The target was a type III secretion system chaperone from Aquibium, possibly just one domain of the protein.

Target sequence: MSNAHHLFSILAEAAGDRSLSLGRDGQASIPIGRDLTVHVTQVDDRALELSVRIPQLDRPDRAAMIEILEVNAAASPREAGSLALDGHEVIYRERWIAGDMRPDVAGRRYDALMALARRWRGGGAADLLERARRRREADARPPAWSEEPPLDEDGEPVNAEPVMIRI

The site comprised one face of a helix, running from Arg62 to Ala74, and neighbouring strands bearing Leu85 and Arg93. The binder was a 116-residue nanobody, with residues numbered sequentially rather than by an antibody scheme.

Starting binder: EVQLVESGGGLVQAGGSLRLFCAASGFTLKGADIAWLRQAPGKRREWVALISNEWPDLYADSVKDRFTISRDNAKNTVSLQMNSLKPEDTAIYFCARFFTLGNFLWGQGTQVTVSS

All structures and outcomes here came from computational prediction, and real binding may differ. Each design was built on and compared with the reference, the best binder up to that point. Substitutions always refer to the binder.

## Design 1: F99D

Phe99, in the binder's CDR3 loop, lay in a hydrophobic patch formed by target Met65, Ile68, Leu69, Ala84 and Leu85. Replacing it with aspartate was predicted to be damaging, and no reliable pose emerged. A small charged group was probably a poor substitute for a ring covering nonpolar surface.

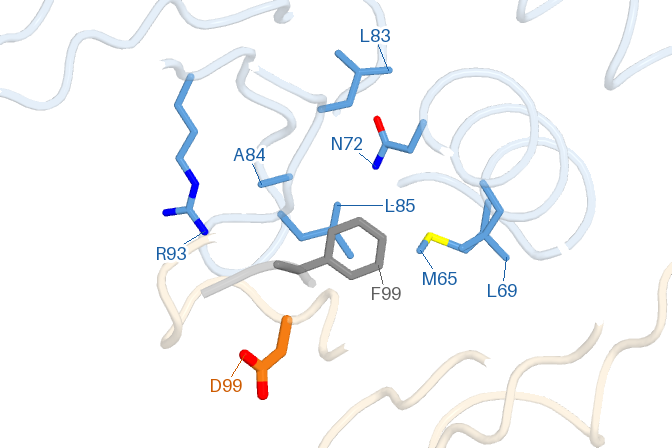
F99D near target Met65, Leu69 and Leu85, with the old side chain gray, the new one orange and target residues blue. Here and below, any dashes link polar atoms that lie close in one sampled model; the text follows the consensus of the predictions, so the two can differ.

## Design 2: W55D, P56Q, G102Y

In CDR2, Trp55 rested against target Pro60, Asp61, Met65 and Leu85, while Pro56 had no stable contact. Gly102 in CDR3 grazed target Glu49 and Arg93. Together the substitutions were expected to hurt, and the binder could not be placed with confidence. Losing the tryptophan's broad nonpolar face may have mattered, though no substitution was tested alone.

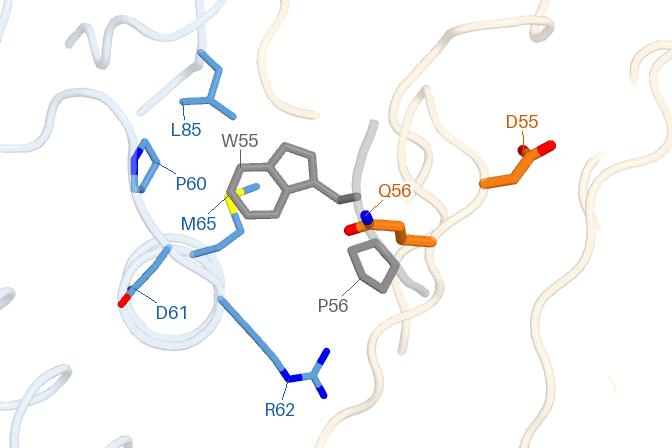
W55D and P56Q laid onto the earlier pose, near target Pro60, Asp61, Met65 and Leu85.

## Design 3: T100G

The backbone of binder Thr100 hydrogen-bonded to target Arg93. Removing its side chain was predicted to be tolerated, and the reference stayed. Gly100 kept that bond and added a backbone-to-backbone hydrogen bond with target Leu85, suggesting that this position worked through its main chain.

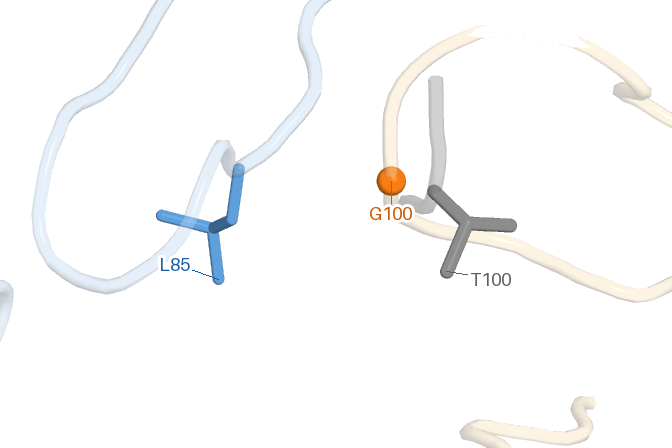
T100G beside target Leu85.

## Design 4: P56D, T100G, G102A

Binder Pro56 had no steady partner, Thr100 bonded to target Arg93, and Gly102 only brushed the target. This combination was expected to enhance affinity and became the reference.

In a shifted pose, Gly100 paired with the backbone of target Leu85, Ala102 packed against target Ala84, and Asp56 grazed target Arg62. Binder Asp61 gained a salt bridge to target Arg135, while Phe99 left target Met65. Since T100G alone had been neutral, the gain probably needed at least one of the other substitutions.

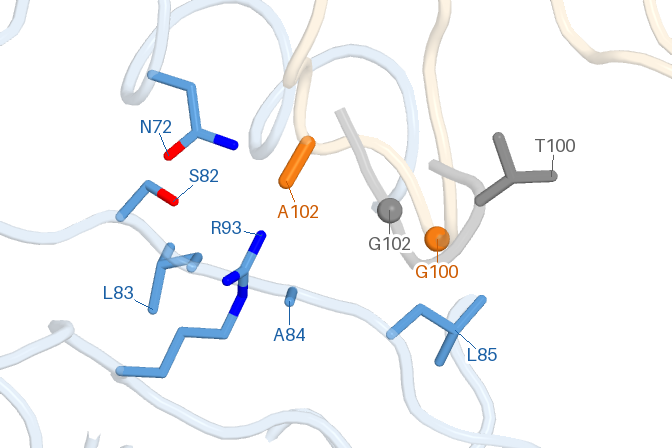
G102A and T100G near target Ala84, Leu85 and Arg93, with the old binder laid onto the new pose.

## Design 5: G100N

Gly100 held the binder's backbone against that of target Leu85. Asparagine here was predicted to reduce affinity. It kept the pairing and added packing and another hydrogen bond to Leu85, but the pose moved and framework Trp47 lost target Leu69 and Ala73. Accommodating a side chain here may have cost better contacts elsewhere.

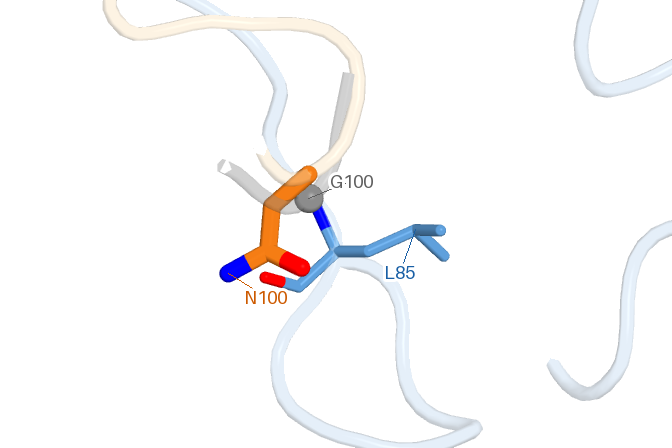
G100N beside target Leu85.

## Design 6: N103F

Binder Asn103 had no consistent contact in the reference. Phenylalanine was predicted to be strongly advantageous, and this design became the reference.

The ring lay against Leu69, Asn72 and Ala73 on the target helix. As the pose adjusted, framework Leu37 and Arg45 engaged target Ala73, although contacts with target Arg62 and Arg135 were lost. Alanine's small side chain leaves room on a helix face, and covering that surface with a ring probably drove the gain.

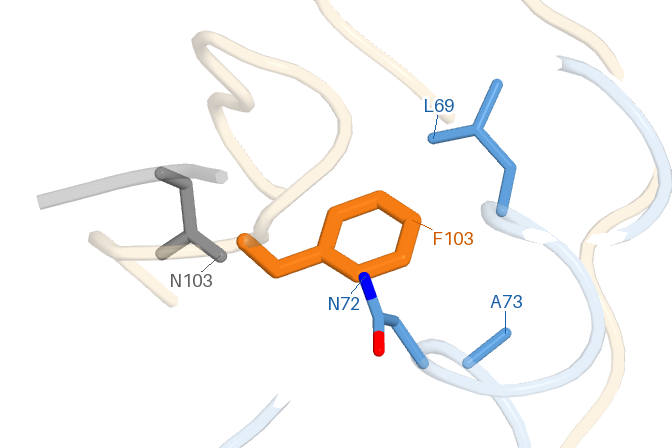
N103F against target Leu69, Asn72 and Ala73.

## Design 7: L101G

By now binder Leu101 occupied the patch of target Met65, Ile68, Leu69 and Leu85, with its backbone bonded to target Asn72. Glycine was expected to hurt severely. The hydrogen bond survived, but the side-chain packing vanished, and new contacts elsewhere in the shifted pose did not compensate. The leucine appeared to be a central hydrophobic anchor.

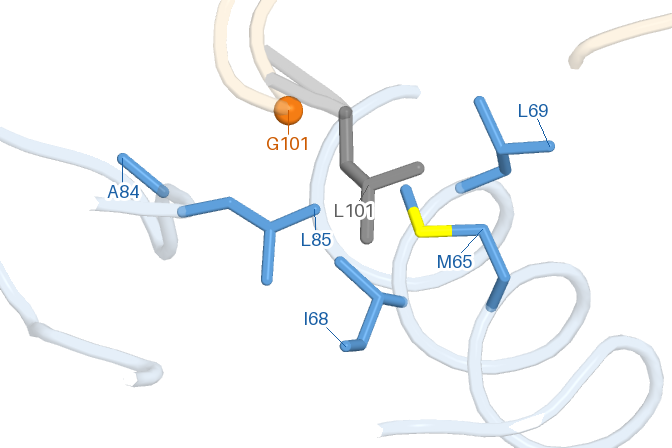
L101G among target Met65, Ile68, Leu69 and Leu85.

## Design 8: W55I, F99D, F103Y

Binder Trp55 touched target Met65 and Val163, Phe99 now lay against the target's terminal Ile167, and Phe103 covered the helix. Predicted affinity was essentially unchanged, so the reference stood.

Ile55 still reached Met65, and Asp99 skimmed target Arg93. Tyr103 kept the ring's packing and hydrogen-bonded to the backbone of target Leu69. Unlike in design 1, aspartate at 99 was accepted, probably because Leu101 now filled the hydrophobic patch.

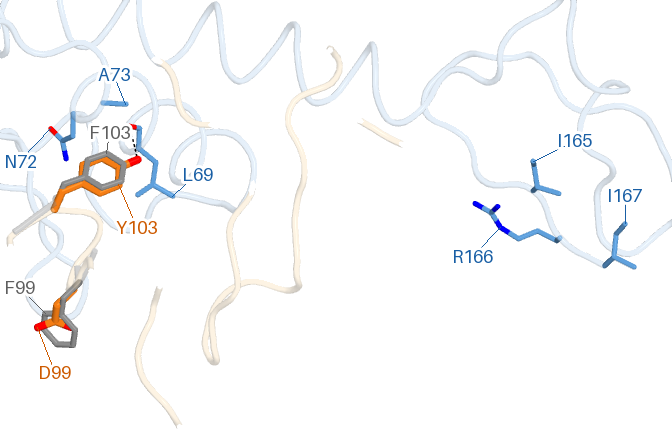
F103Y and F99D with target Leu69, Asn72, Ala73 and Ile167.

## Design 9: D57P

Asp57 in CDR2 made no lasting contact with the target. Proline was predicted to be tolerated, without displacing the reference. It made no steady contact either, so this position seemed to contribute little.

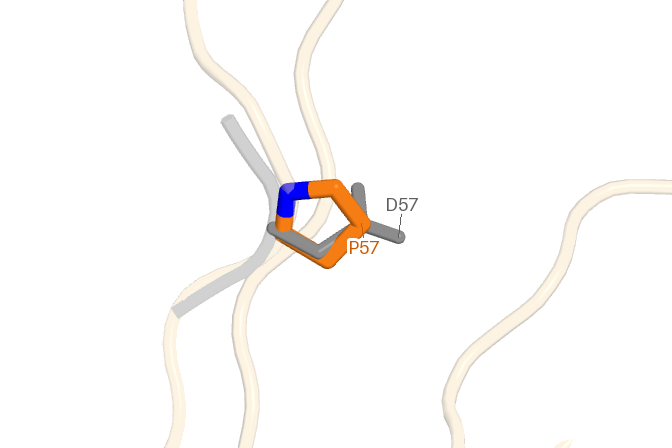
D57P, with the old binder laid onto the new pose and no target residue near enough to draw.

## Design 10: F99V, L101Y, F103W

Binder Phe99 touched target Ile167, Leu101 filled the hydrophobic patch, and Phe103 lay along the helix. A large loss of affinity was predicted, with no trustworthy pose. Enlarging both anchors, which shared target Leu69, may have overcrowded the site.

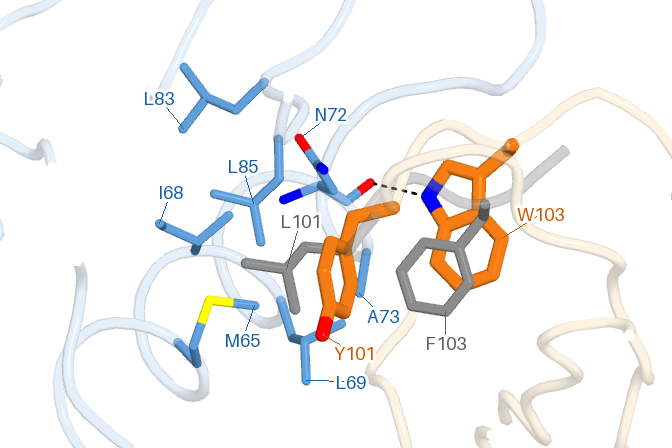
L101Y and F103W near target Met65, Leu69, Ala73 and Leu85.

## Design 11: D56P, F99L, F104E

Binder Asp56 and Phe104 had no stable partners, and Phe99 rested on target Ile167. The trio was expected neither to help nor to hurt, and was not kept. The pose shifted, with Pro56 grazing target Arg62, Leu99 grazing target Arg93 and Glu104 remaining free. These positions appeared peripheral in this reference.

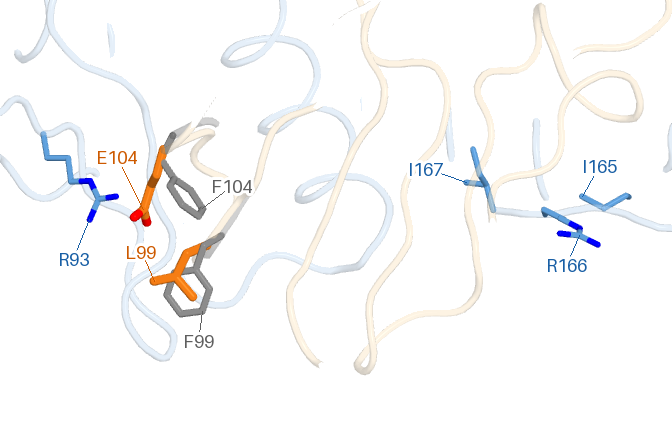
F99L and F104E near target Arg93 and Ile167.

## Design 12: D33K, L50R, G100S

Binder Asp33 had no steady contact, Leu50 lightly touched target Leu69, and Gly100 paired with target Leu85. These substitutions were predicted to be damaging.

Lys33 formed salt bridges with target Asp152 and Asp154, and Arg50 with target Glu156, but Arg50 also approached the like-charged target Arg62. Ser100 added contacts with Leu85, while the shifted binder's Leu37 lost target Ala73. Charge repulsion or the side chain at 100 may have outweighed the new salt bridges.

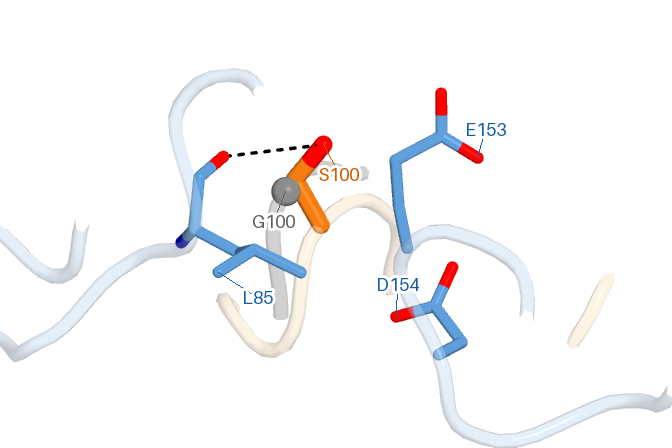
G100S with target Leu85, Glu153 and Asp154.

## Design 13: D56Y, F98M, G100P

Binder Asp56 was unengaged, Phe98 brushed target Leu69, and Gly100 bonded to target Leu85. The combination was expected to reduce affinity. Tyr56 found no partner, Met98 still brushed Leu69, and Pro100 kept the backbone bond while packing against Leu85. These contacts did not explain the loss, although proline's rigidity might have strained the loop.

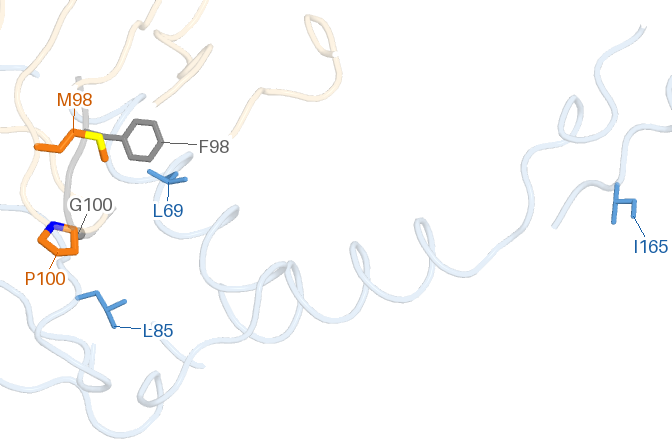
G100P and F98M near target Leu69, Leu85 and Ile165.

## Design 14: E54D, L101V, F103Y

Binder Glu54 grazed target Val163, while Leu101 and Phe103 held the patch and helix. The set was predicted to be tolerated, leaving the reference in place.

Asp54 had no steady contact. Val101 retained target Met65, Ile68 and Leu85 and exchanged Leu69 for Ala84, while Tyr103 packed as in design 8. The pose moved and Gly100 lost its backbone pairing, but both anchors kept their chemical character, which probably sufficed.

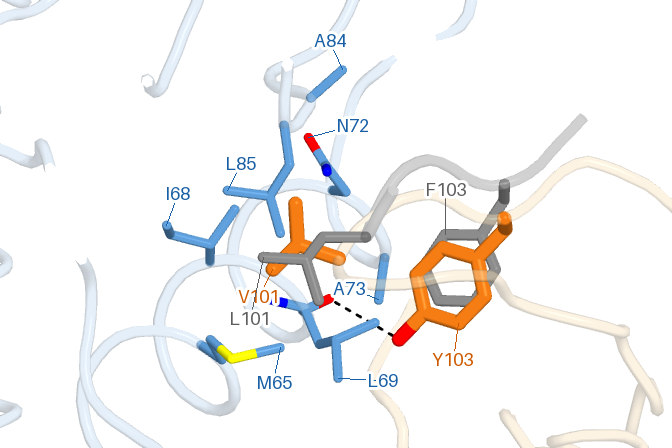
L101V and F103Y with target Met65, Ile68, Leu69, Ala73 and Leu85.

## Design 15: F99V, A102W, F103V

Binder Phe99 contacted target Ile167, Ala102 lay lightly against target Asn72 and the strands, and Phe103 covered the helix. These changes were expected to hurt badly.

Trp102 packed on target Ala84 and Arg93, but neither valine held a contact, and framework Leu37 and Arg45 lost target Ala73 as the binder moved. Losing the ring at 103 was a likely cause, though the bulky tryptophan may have contributed.

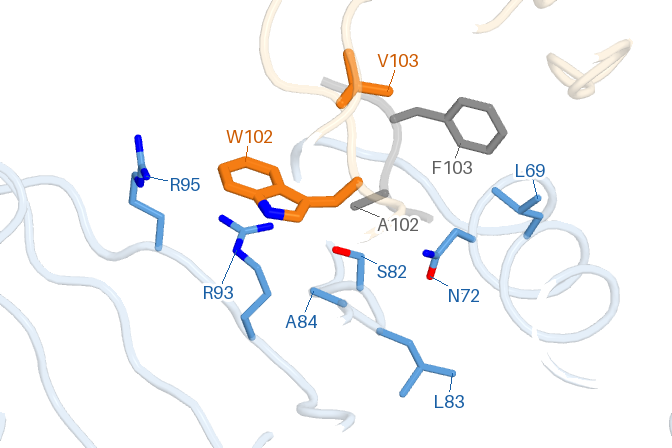
A102W and F103V near target Leu69, Asn72, Ala84 and Arg93.

## Design 16: F99Y, L101N, F103W

Binder Phe99 lay on target Ile167, with Leu101 and Phe103 on either side of target Leu69. The prediction was a sharp drop in affinity, without a dependable pose. A polar amide plausibly suited the hydrophobic patch poorly. Tryptophan at 103 was also suspect, but had never been tried with Leu101 intact.

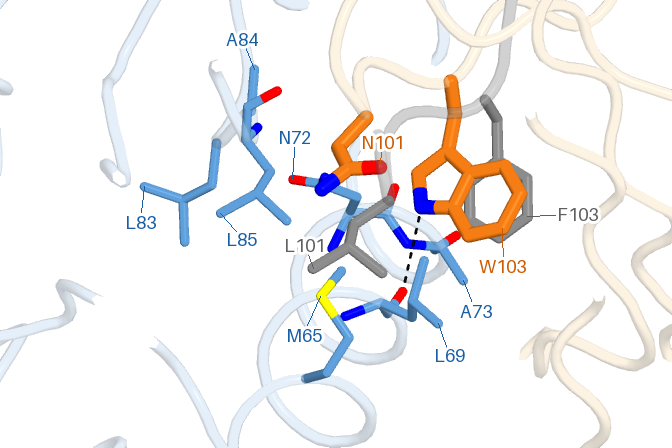
L101N and F103W near target Met65, Leu69, Ala73 and Leu85.

## Design 17: E54N, G100S, L101Y

Binder Glu54 skimmed target Val163, Gly100 paired with target Leu85, and Leu101 sat in the patch. This design was predicted to be highly damaging.

Asn54 was unengaged and Ser100 added contacts with Leu85. In the altered pose, Tyr101 reached target Met65 and Leu85 but not Ile68 or Leu69. Its ring probably fitted less well than a branched aliphatic group, and the serine may have added to the cost.

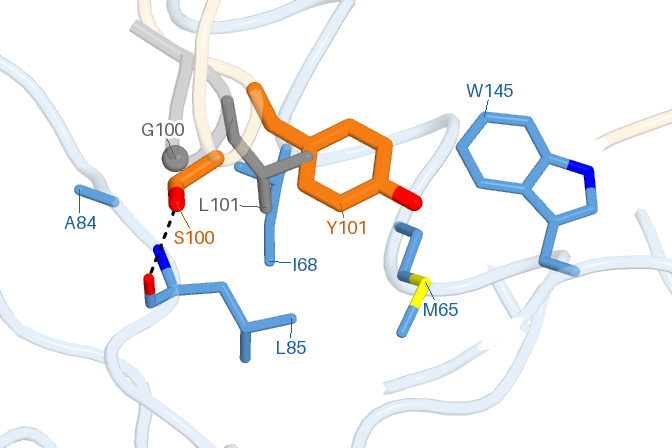
L101Y and G100S near target Met65, Ile68 and Leu85, with the old binder laid onto the new pose.

## Design 18: A32N, F98V, F99D

Binder Ala32 had no regular contact, Phe98 grazed target Leu69, and Phe99 touched target Ile167. Together these substitutions were expected to help, and the design became the reference.

Asn32 and Val98 made no steady contacts, but Asp99 formed a salt bridge with target Arg93. The pose shifted, bringing binder Trp55 to target Leu85, Leu58 to target Arg62 and Asp61 to target Arg135. The new charge pairs plausibly contributed, although F99D had brought no net gain with different partners in design 8.

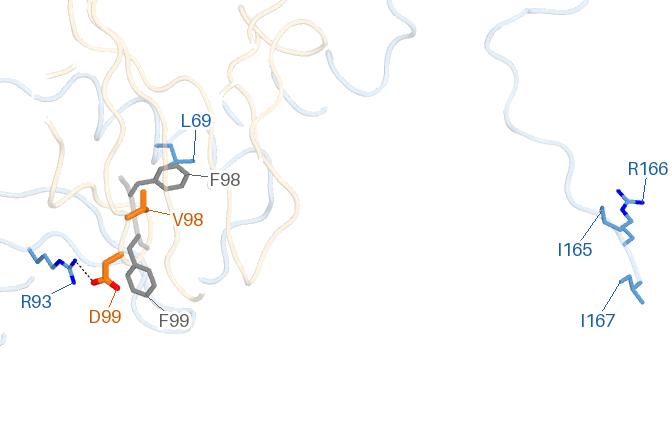
F99D and F98V with target Leu69, Arg93 and Ile167.

## What the predictions favored

Design 18 was the best overall, with a confidently modelled interface and a large predicted advantage over the start. It carried A32N, P56D, F98V, F99D, T100G, G102A and N103F.

Final binder: EVQLVESGGGLVQAGGSLRLFCAASGFTLKGNDIAWLRQAPGKRREWVALISNEWDDLYADSVKDRFTISRDNAKNTVSLQMNSLKPEDTAIYFCARVDGLAFFLWGQGTQVTVSS

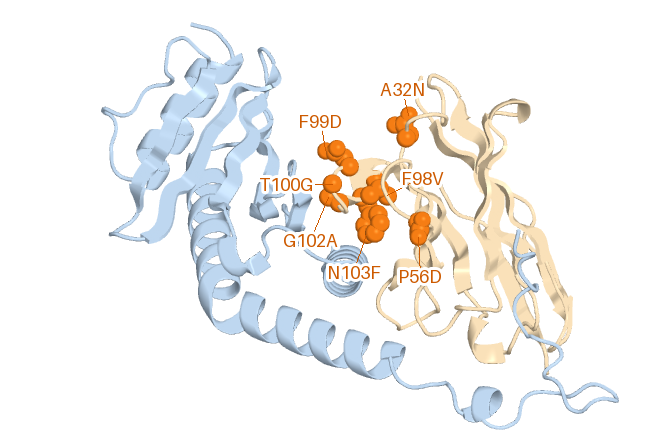
The final complex, with the target pale blue, the binder pale orange and side chains differing from the start as orange spheres.

The predictions favored two hydrophobic anchors in CDR3. Position 101 suited leucine, or perhaps valine, against target Met65, Ile68, Leu69 and Leu85. Position 103 suited phenylalanine or tyrosine over target Leu69, Asn72 and Ala73. Beside them, the best designs had glycine at 100, pairing with the target strand, and a small alanine at 102. Aspartate at 99 could meet target Arg93, but was accepted only once Leu101 filled the patch. Nonpolar binder residues at 37, 47, 55 and 58 supported this core along the helix.

The changes to avoid were glycine, asparagine or tyrosine at 101, valine or tryptophan at 103, bulky rings at 102, and asparagine, serine or proline at 100, although most were tested only in combination. Extra hydrogen bonds and salt bridges did not reliably raise predicted affinity, and they seemed useful only when the hydrophobic core stayed well seated.